# Shaping a nanobody against a SpoVT-AbrB protein

The target is a SpoVT-AbrB domain-containing protein from Thermoprotei, possibly just one domain of it. The binding site spans a helix and a neighbouring strand, mixing hydrophobic and acidic side chains.

Target sequence: MMKELRLKVKVDSKGRVTIPQHIRESLSIGTGTYFEMMVDFENKQIVLKPLIKGRSEGIVLDVVVKANTAKDLYEIMNTCIEGGYDIISFNCIHGEAYECTLSVYAIDEEQASKLRRLLHNYLRI

Starting nanobody: QVQLQESGGGLVQAGGSLRLSCAASGTISSNDLMGWYRQAPGKQREWVAGILGSSLLMYADFVKGRFTISRDNAKNTVFLQMNSLKPEDTAVYYCNRKSLYRGGRNNPWGKGTQVTVSS

The two are predicted to dock like this:
Amino acid sequence: MMKELRLKVKVDSKGRVTIPQHIRESLSIGTGTYFEMMVDFENKQIVLKPLIKGRSEGIVLDVVVKANTAKDLYEIMNTCIEGGYDIISFNCIHGEAYECTLSVYAIDEEQASKLRRLLHNYLRI
Amino acid sequence: QVQLQESGGGLVQAGGSLRLSCAASGTISSNDLMGWYRQAPGKQREWVAGILGSSLLMYADFVKGRFTISRDNAKNTVFLQMNSLKPEDTAVYYCNRKSLYRGGRNNPWGKGTQVTVSS
């Protein structure tokens, strides 16, 4: 059985917890590492899994899009996913159209520029 | 490697209802973009509906309120409730999973389930 290290960490007033430095070093988690957060509401647990394995730092960009239909919204997300981008967050306001801000991880400036070209029909800034 | 299994298809008369299920062999993250597609004979596969998280539900225009997508993360299952079925809904229905964090690398297609709507 693998031995577990148990530590106490405290949530602050902004909902943040600190991963101690010696843990970050032991797991090779650097500044800018993104995590998948899995929430088990029944057992009241949060599990964080890092999304990278030693990759160099990339670029997080916010892309503002307008989608007139739900199909267009799906295609925007599908374009990001199929193009190899990680969608970190996704916030939409649905009026007559979907107006969304996506936070997207790109490995470099060239990939970031490519995304803007791929989404040019939907971009709003 | 996650495998998807669609079920719930069958033969139904126009105006009837079916509920499709898509069960995954492994854990599906709440951040996965789950989708339903369909393919009629001689036609290209077309998008029907998608769900991201618990609250972002997306439908193709032809659905017109007749279908509802949902998911049960505890059971690693996605559903498509199809009401007011029409003969043009006859197709093989597929589910698909796309991870937001690994750009298409683990996006398996299911094997599909046949839906046949008779007039």

Numbering runs sequentially along each chain rather than following an antibody scheme, and all substitutions are in the nanobody. Every structure and binding effect here is computed, not measured.

## Round 1

Problem: What does L56I in CDR2 do to predicted binding?

Solution: It stays about level. The side chain trades target L73 for F90 and C92, while binder L33 and M58 lose target M77. Hydrophobic packing seems merely redistributed, and L56 stays.

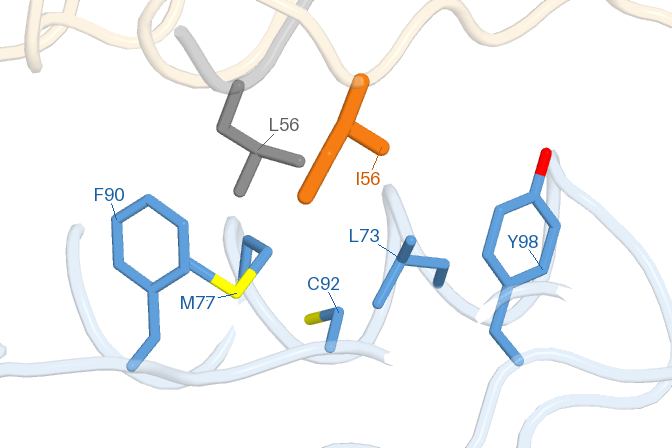
L56I near target L73, F90 and C92, with the old side chain gray, the new one orange and target residues blue. Only one of the repeated predictions is pictured each time, with dashes for its possible hydrogen bonds; a bond that most other predictions lack is treated as absent in the text.

## Round 2

Problem: How does L52I, also in CDR2, fare?

Solution: It is a comparable predicted binder. Isoleucine keeps leucine's contact with target F90 and adds M77, but binder L33 and M58 lose M77, perhaps cancelling the gain. The starting design remains the running best.

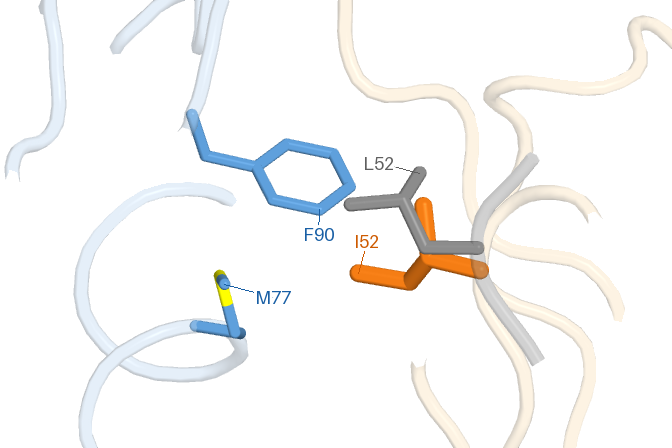
L52I beside target M77 and F90.

## Round 3

Problem: What follows from adding a ring to CDR3 with G104F?

Solution: Predicted binding hardly changes. Glycine only grazes target I81, whereas phenylalanine rests against target F41. The aromatic contact brings no evident benefit and is not kept.

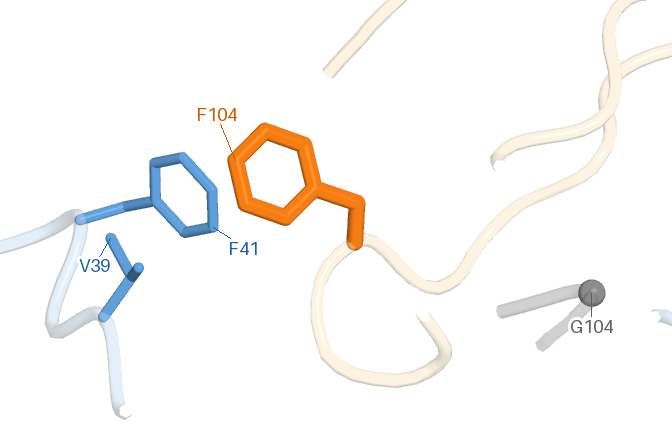
G104F near target V39 and F41, with the old binder laid onto the new pose.

## Round 4

Problem: How does K98Y in CDR3 compare with the running best?

Solution: It is a far poorer predicted binder. Lysine hydrogen-bonds to target N78, lies against I81 and forms a salt bridge with E82. With tyrosine, no reliable pose emerges, plausibly because a rigid, neutral ring cannot replace that flexible, charged link. K98 stays.

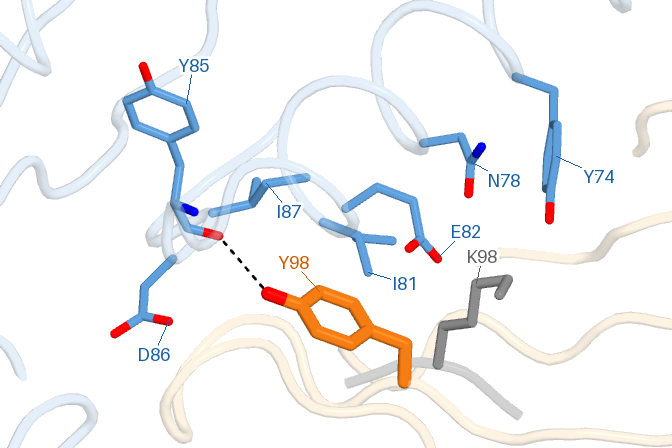
K98Y with target N78, I81 and E82.

## Round 5

Problem: What is the effect of Y59L in CDR2?

Solution: The result is a better predicted binder and becomes the running best. Tyrosine only brushes target A70 and K71, and leucine only brushes A70, so the contacts do not explain the gain.

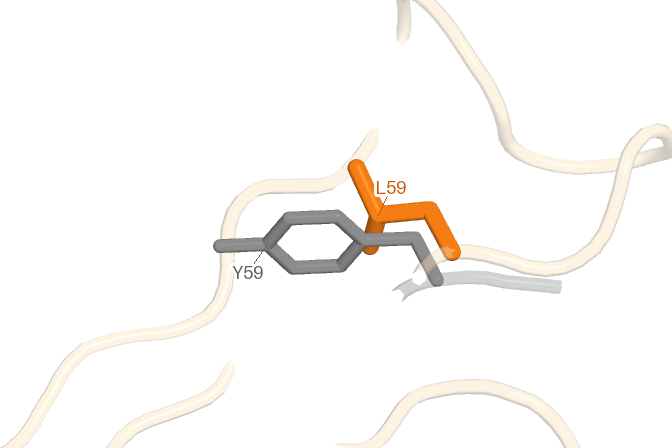
Y59L, with no target residue close enough to be drawn.

## Round 6

Problem: What happens when CDR1 gains a side chain through G35Q?

Solution: This yields a poorer predicted binder. Glycine hardly reaches target Y74; glutamine presses against it, and binder L33 loses its own contact with that ring. The polar newcomer may crowd out better hydrophobic packing, and G35 stays.

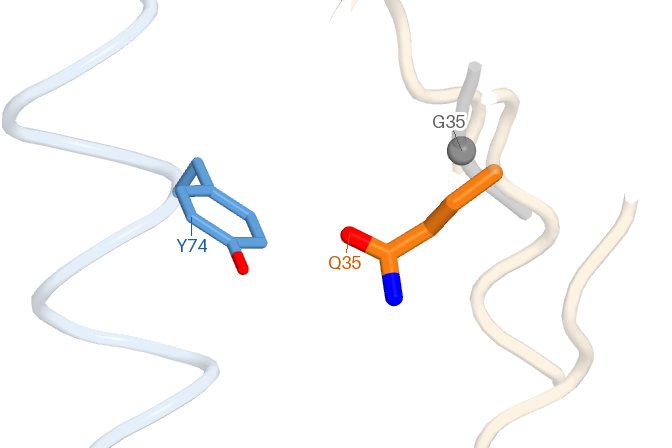
G35Q beside target Y74.

## Round 7

Problem: How does N106I in CDR3 affect the design?

Solution: The prediction is essentially unchanged. Neither asparagine nor isoleucine makes lasting contact with the target, so the added hydrophobicity apparently finds no partner. N106 stays.

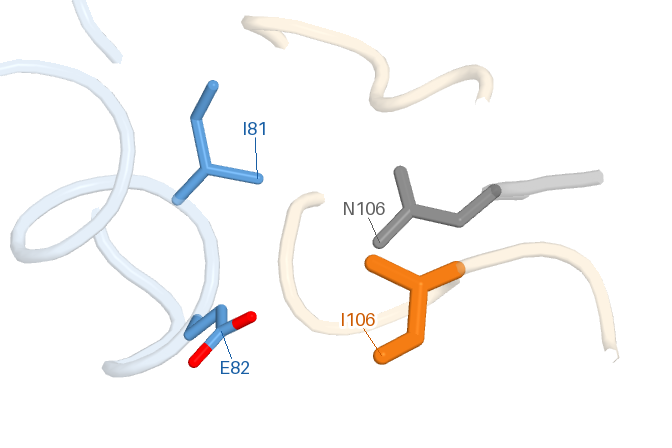
N106I with target I81 and E82.

## Round 8

Problem: What do L33P in CDR1 and L59F in CDR2 do together?

Solution: They make a much poorer predicted binder and are dropped. In the running best, L33 lies against target Y74, M77 and I81, while L59 skims A70. The variant has no dependable pose, and this round alone cannot apportion the loss.

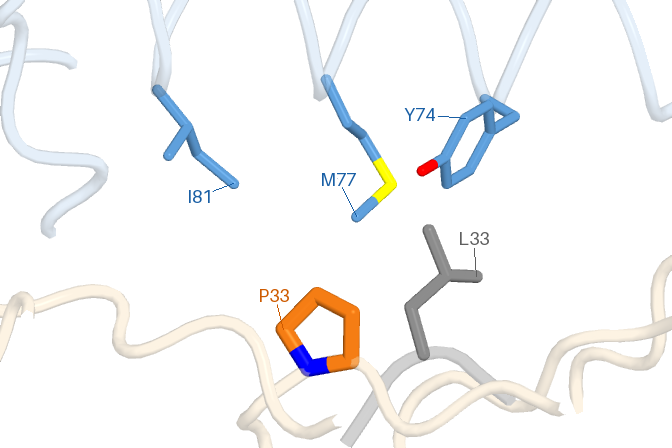
L33P with target Y74, M77 and I81.

## Round 9

Problem: How does L33P fare alone?

Solution: It too is a far poorer predicted binder, so proline suffices for a large loss. The pose shifts, and proline keeps target M77 but loses Y74 and I81. Its short ring probably cannot span the helix face, and it may also distort the backbone. L33 stays.

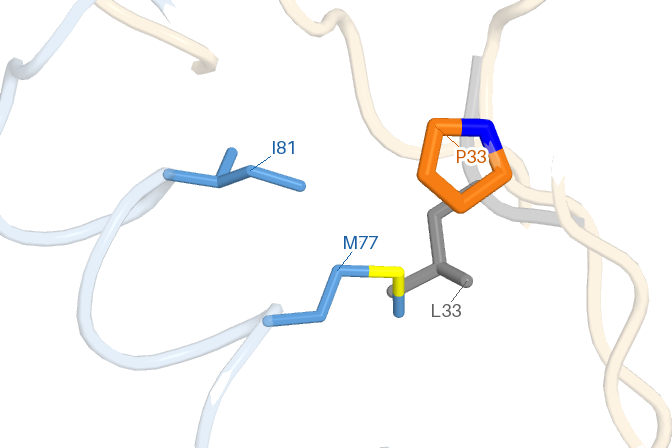
L33P near target M77 and I81, with the old binder laid onto the new pose.

## Round 10

Problem: What comes of Y101L in CDR3?

Solution: A better predicted binder results, and it becomes the running best. Here tyrosine only grazes target D86, whereas leucine settles against it, although binder L52 loosens from target F90. The smaller side chain may fit more easily beside the strand.

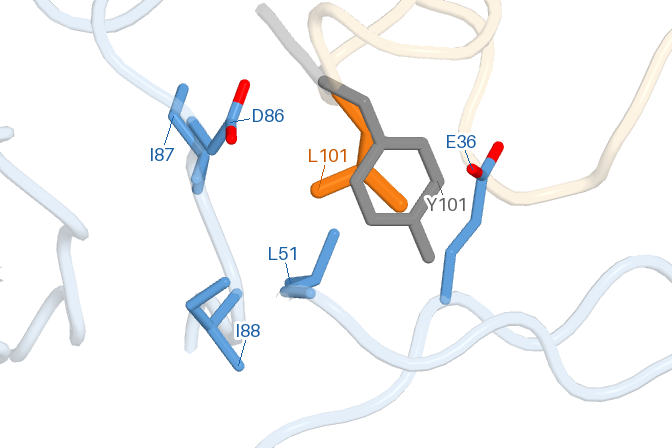
Y101L near target D86, I87 and I88, with the old binder laid onto the new pose.

## Round 11

Problem: How does the reversion L59Y fare together with L101R?

Solution: The pair gives a poorer predicted binder. Position 59 still only skims target A70, and arginine loosens leucine's contact with target D86, forming no salt bridge despite the opposite charges. Undoing Y59L may contribute, but neither substitution is isolated here. Both leucines stay.

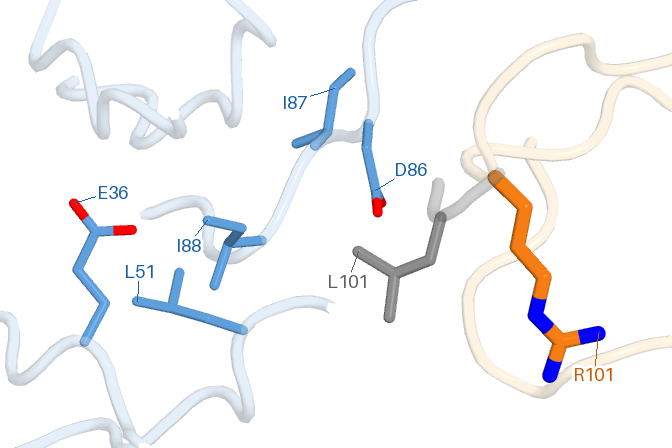
L101R near target E36, D86 and I87.

## Round 12

Problem: What do T27V in CDR1 and R102K in CDR3 change?

Solution: Predicted binding is much the same. Position 27 has no lasting target contact either way. Lysine gives up arginine's salt bridge with target D86 and its contacts with target G84 and Y105, but the binder backbone still hydrogen-bonds to D86. The arginine side chain therefore seems dispensable, though neither substitution is kept.

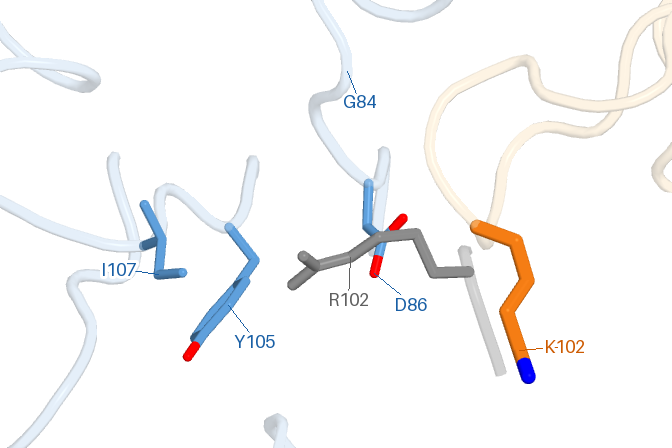
R102K with target G84, D86 and Y105.

## Round 13

Problem: What does N31K in CDR1 do?

Solution: It leaves an equivalent predicted binder. Asparagine has no persistent target contact, while lysine hydrogen-bonds to the backbone of target I88. That bond may only replace one with water, and the running best stands.

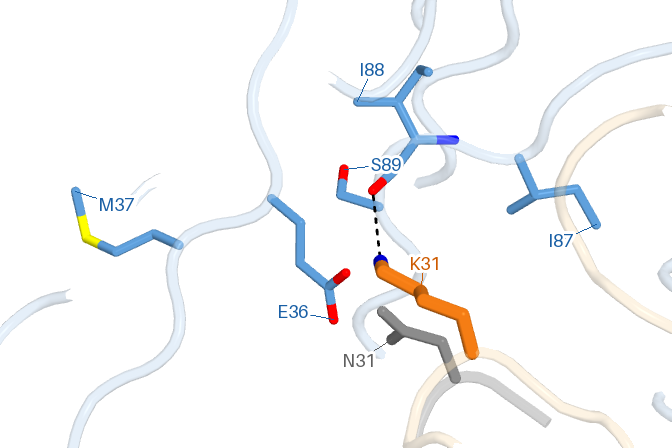
N31K near target I87, I88 and S89.

## Round 14

Problem: How does L52I fare in the current running best?

Solution: Again the prediction barely moves. Isoleucine firms up leucine's faint contacts with target M77 and F90, but binder L33 and M58 lose M77, as in round 2. L52 stays.

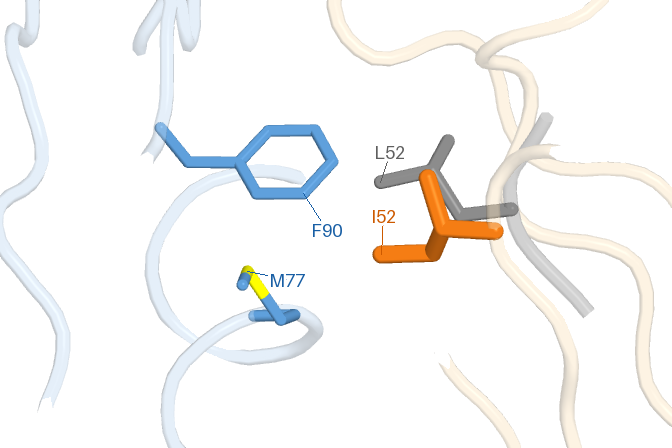
L52I beside target M77 and F90.

## Round 15

Problem: What happens when N31K is combined with L52F?

Solution: Together they make a better predicted binder, the new running best. The pose shifts, and K31, unlike the unengaged asparagine, forms a salt bridge with target D86. Where leucine grazed target M77 and F90, F52 lies against both, plus I81 and I87. Binder L100 loses its backbone hydrogen bond with target I87.

The broad ring plausibly fills the hydrophobic surface between helix and strand. N31K alone is neutral, but L52F is never tested alone, so the gain belongs to the pair.

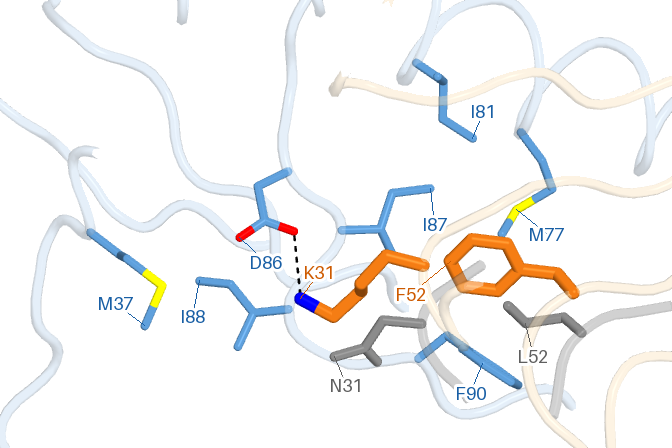
L52F and N31K with target M77, I81, D86, I87 and F90.

## Round 16

Problem: What is the effect of M58W in CDR2?

Solution: The variant is a far poorer predicted binder. Tryptophan keeps methionine's contacts with target L73 and Y74 and adds F90, but binder L56 loses L73. Its rigid bulk may crowd a spot that suits a flexible chain. M58 stays.

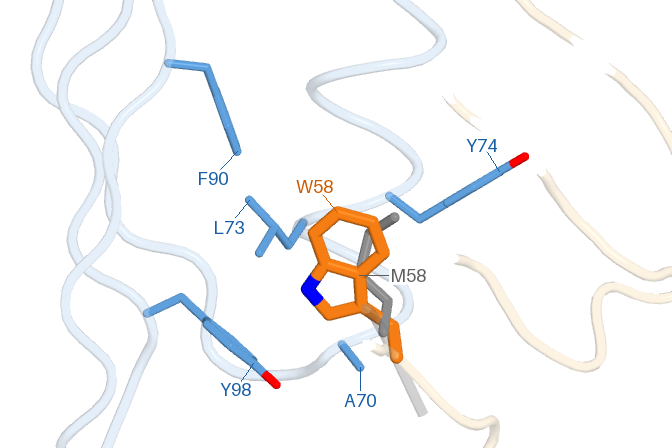
M58W with target L73, Y74 and F90.

## What this target wants from a binder

The overall best comes from round 15 and carries N31K, L52F, Y59L and Y101L. It is a far better predicted binder than the start, with a moderately confident modelled interface.

Final nanobody: QVQLQESGGGLVQAGGSLRLSCAASGTISSKDLMGWYRQAPGKQREWVAGIFGSSLLMLADFVKGRFTISRDNAKNTVFLQMNSLKPEDTAVYYCNRKSLLRGGRNNPWGKGTQVTVSS

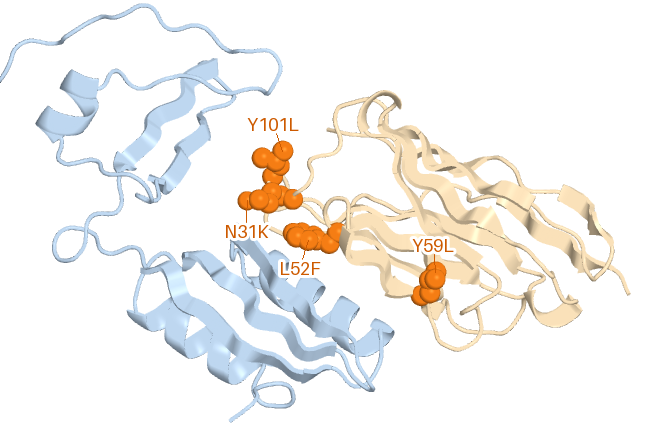
The final complex, with the target pale blue, the binder pale orange and side chains that differ from the start as orange spheres.

The predictions favor hydrophobic cover for the target's helix and strand. Binder L33 spans target Y74, M77 and I81, F52 bridges the helix to I87 and F90, and L56 and M58 cover L73. From the framework, W47 rests on target Y74 and Y37 hydrogen-bonds to it, while CDR3's L100 meets target I81.

Beside the acidic residues, the predictions favor lysine: binder K98 pairs with target E82, and K31, in combination with F52, pairs with target D86. Leucine is preferred to tyrosine at binder position 59, for unclear reasons, and at 101, which ends up against target F41.

They disfavor proline at binder position 33, glutamine at 35, tryptophan at 58 and tyrosine at 98. An added contact does not guarantee a predicted gain, especially when a neighbouring residue loses one.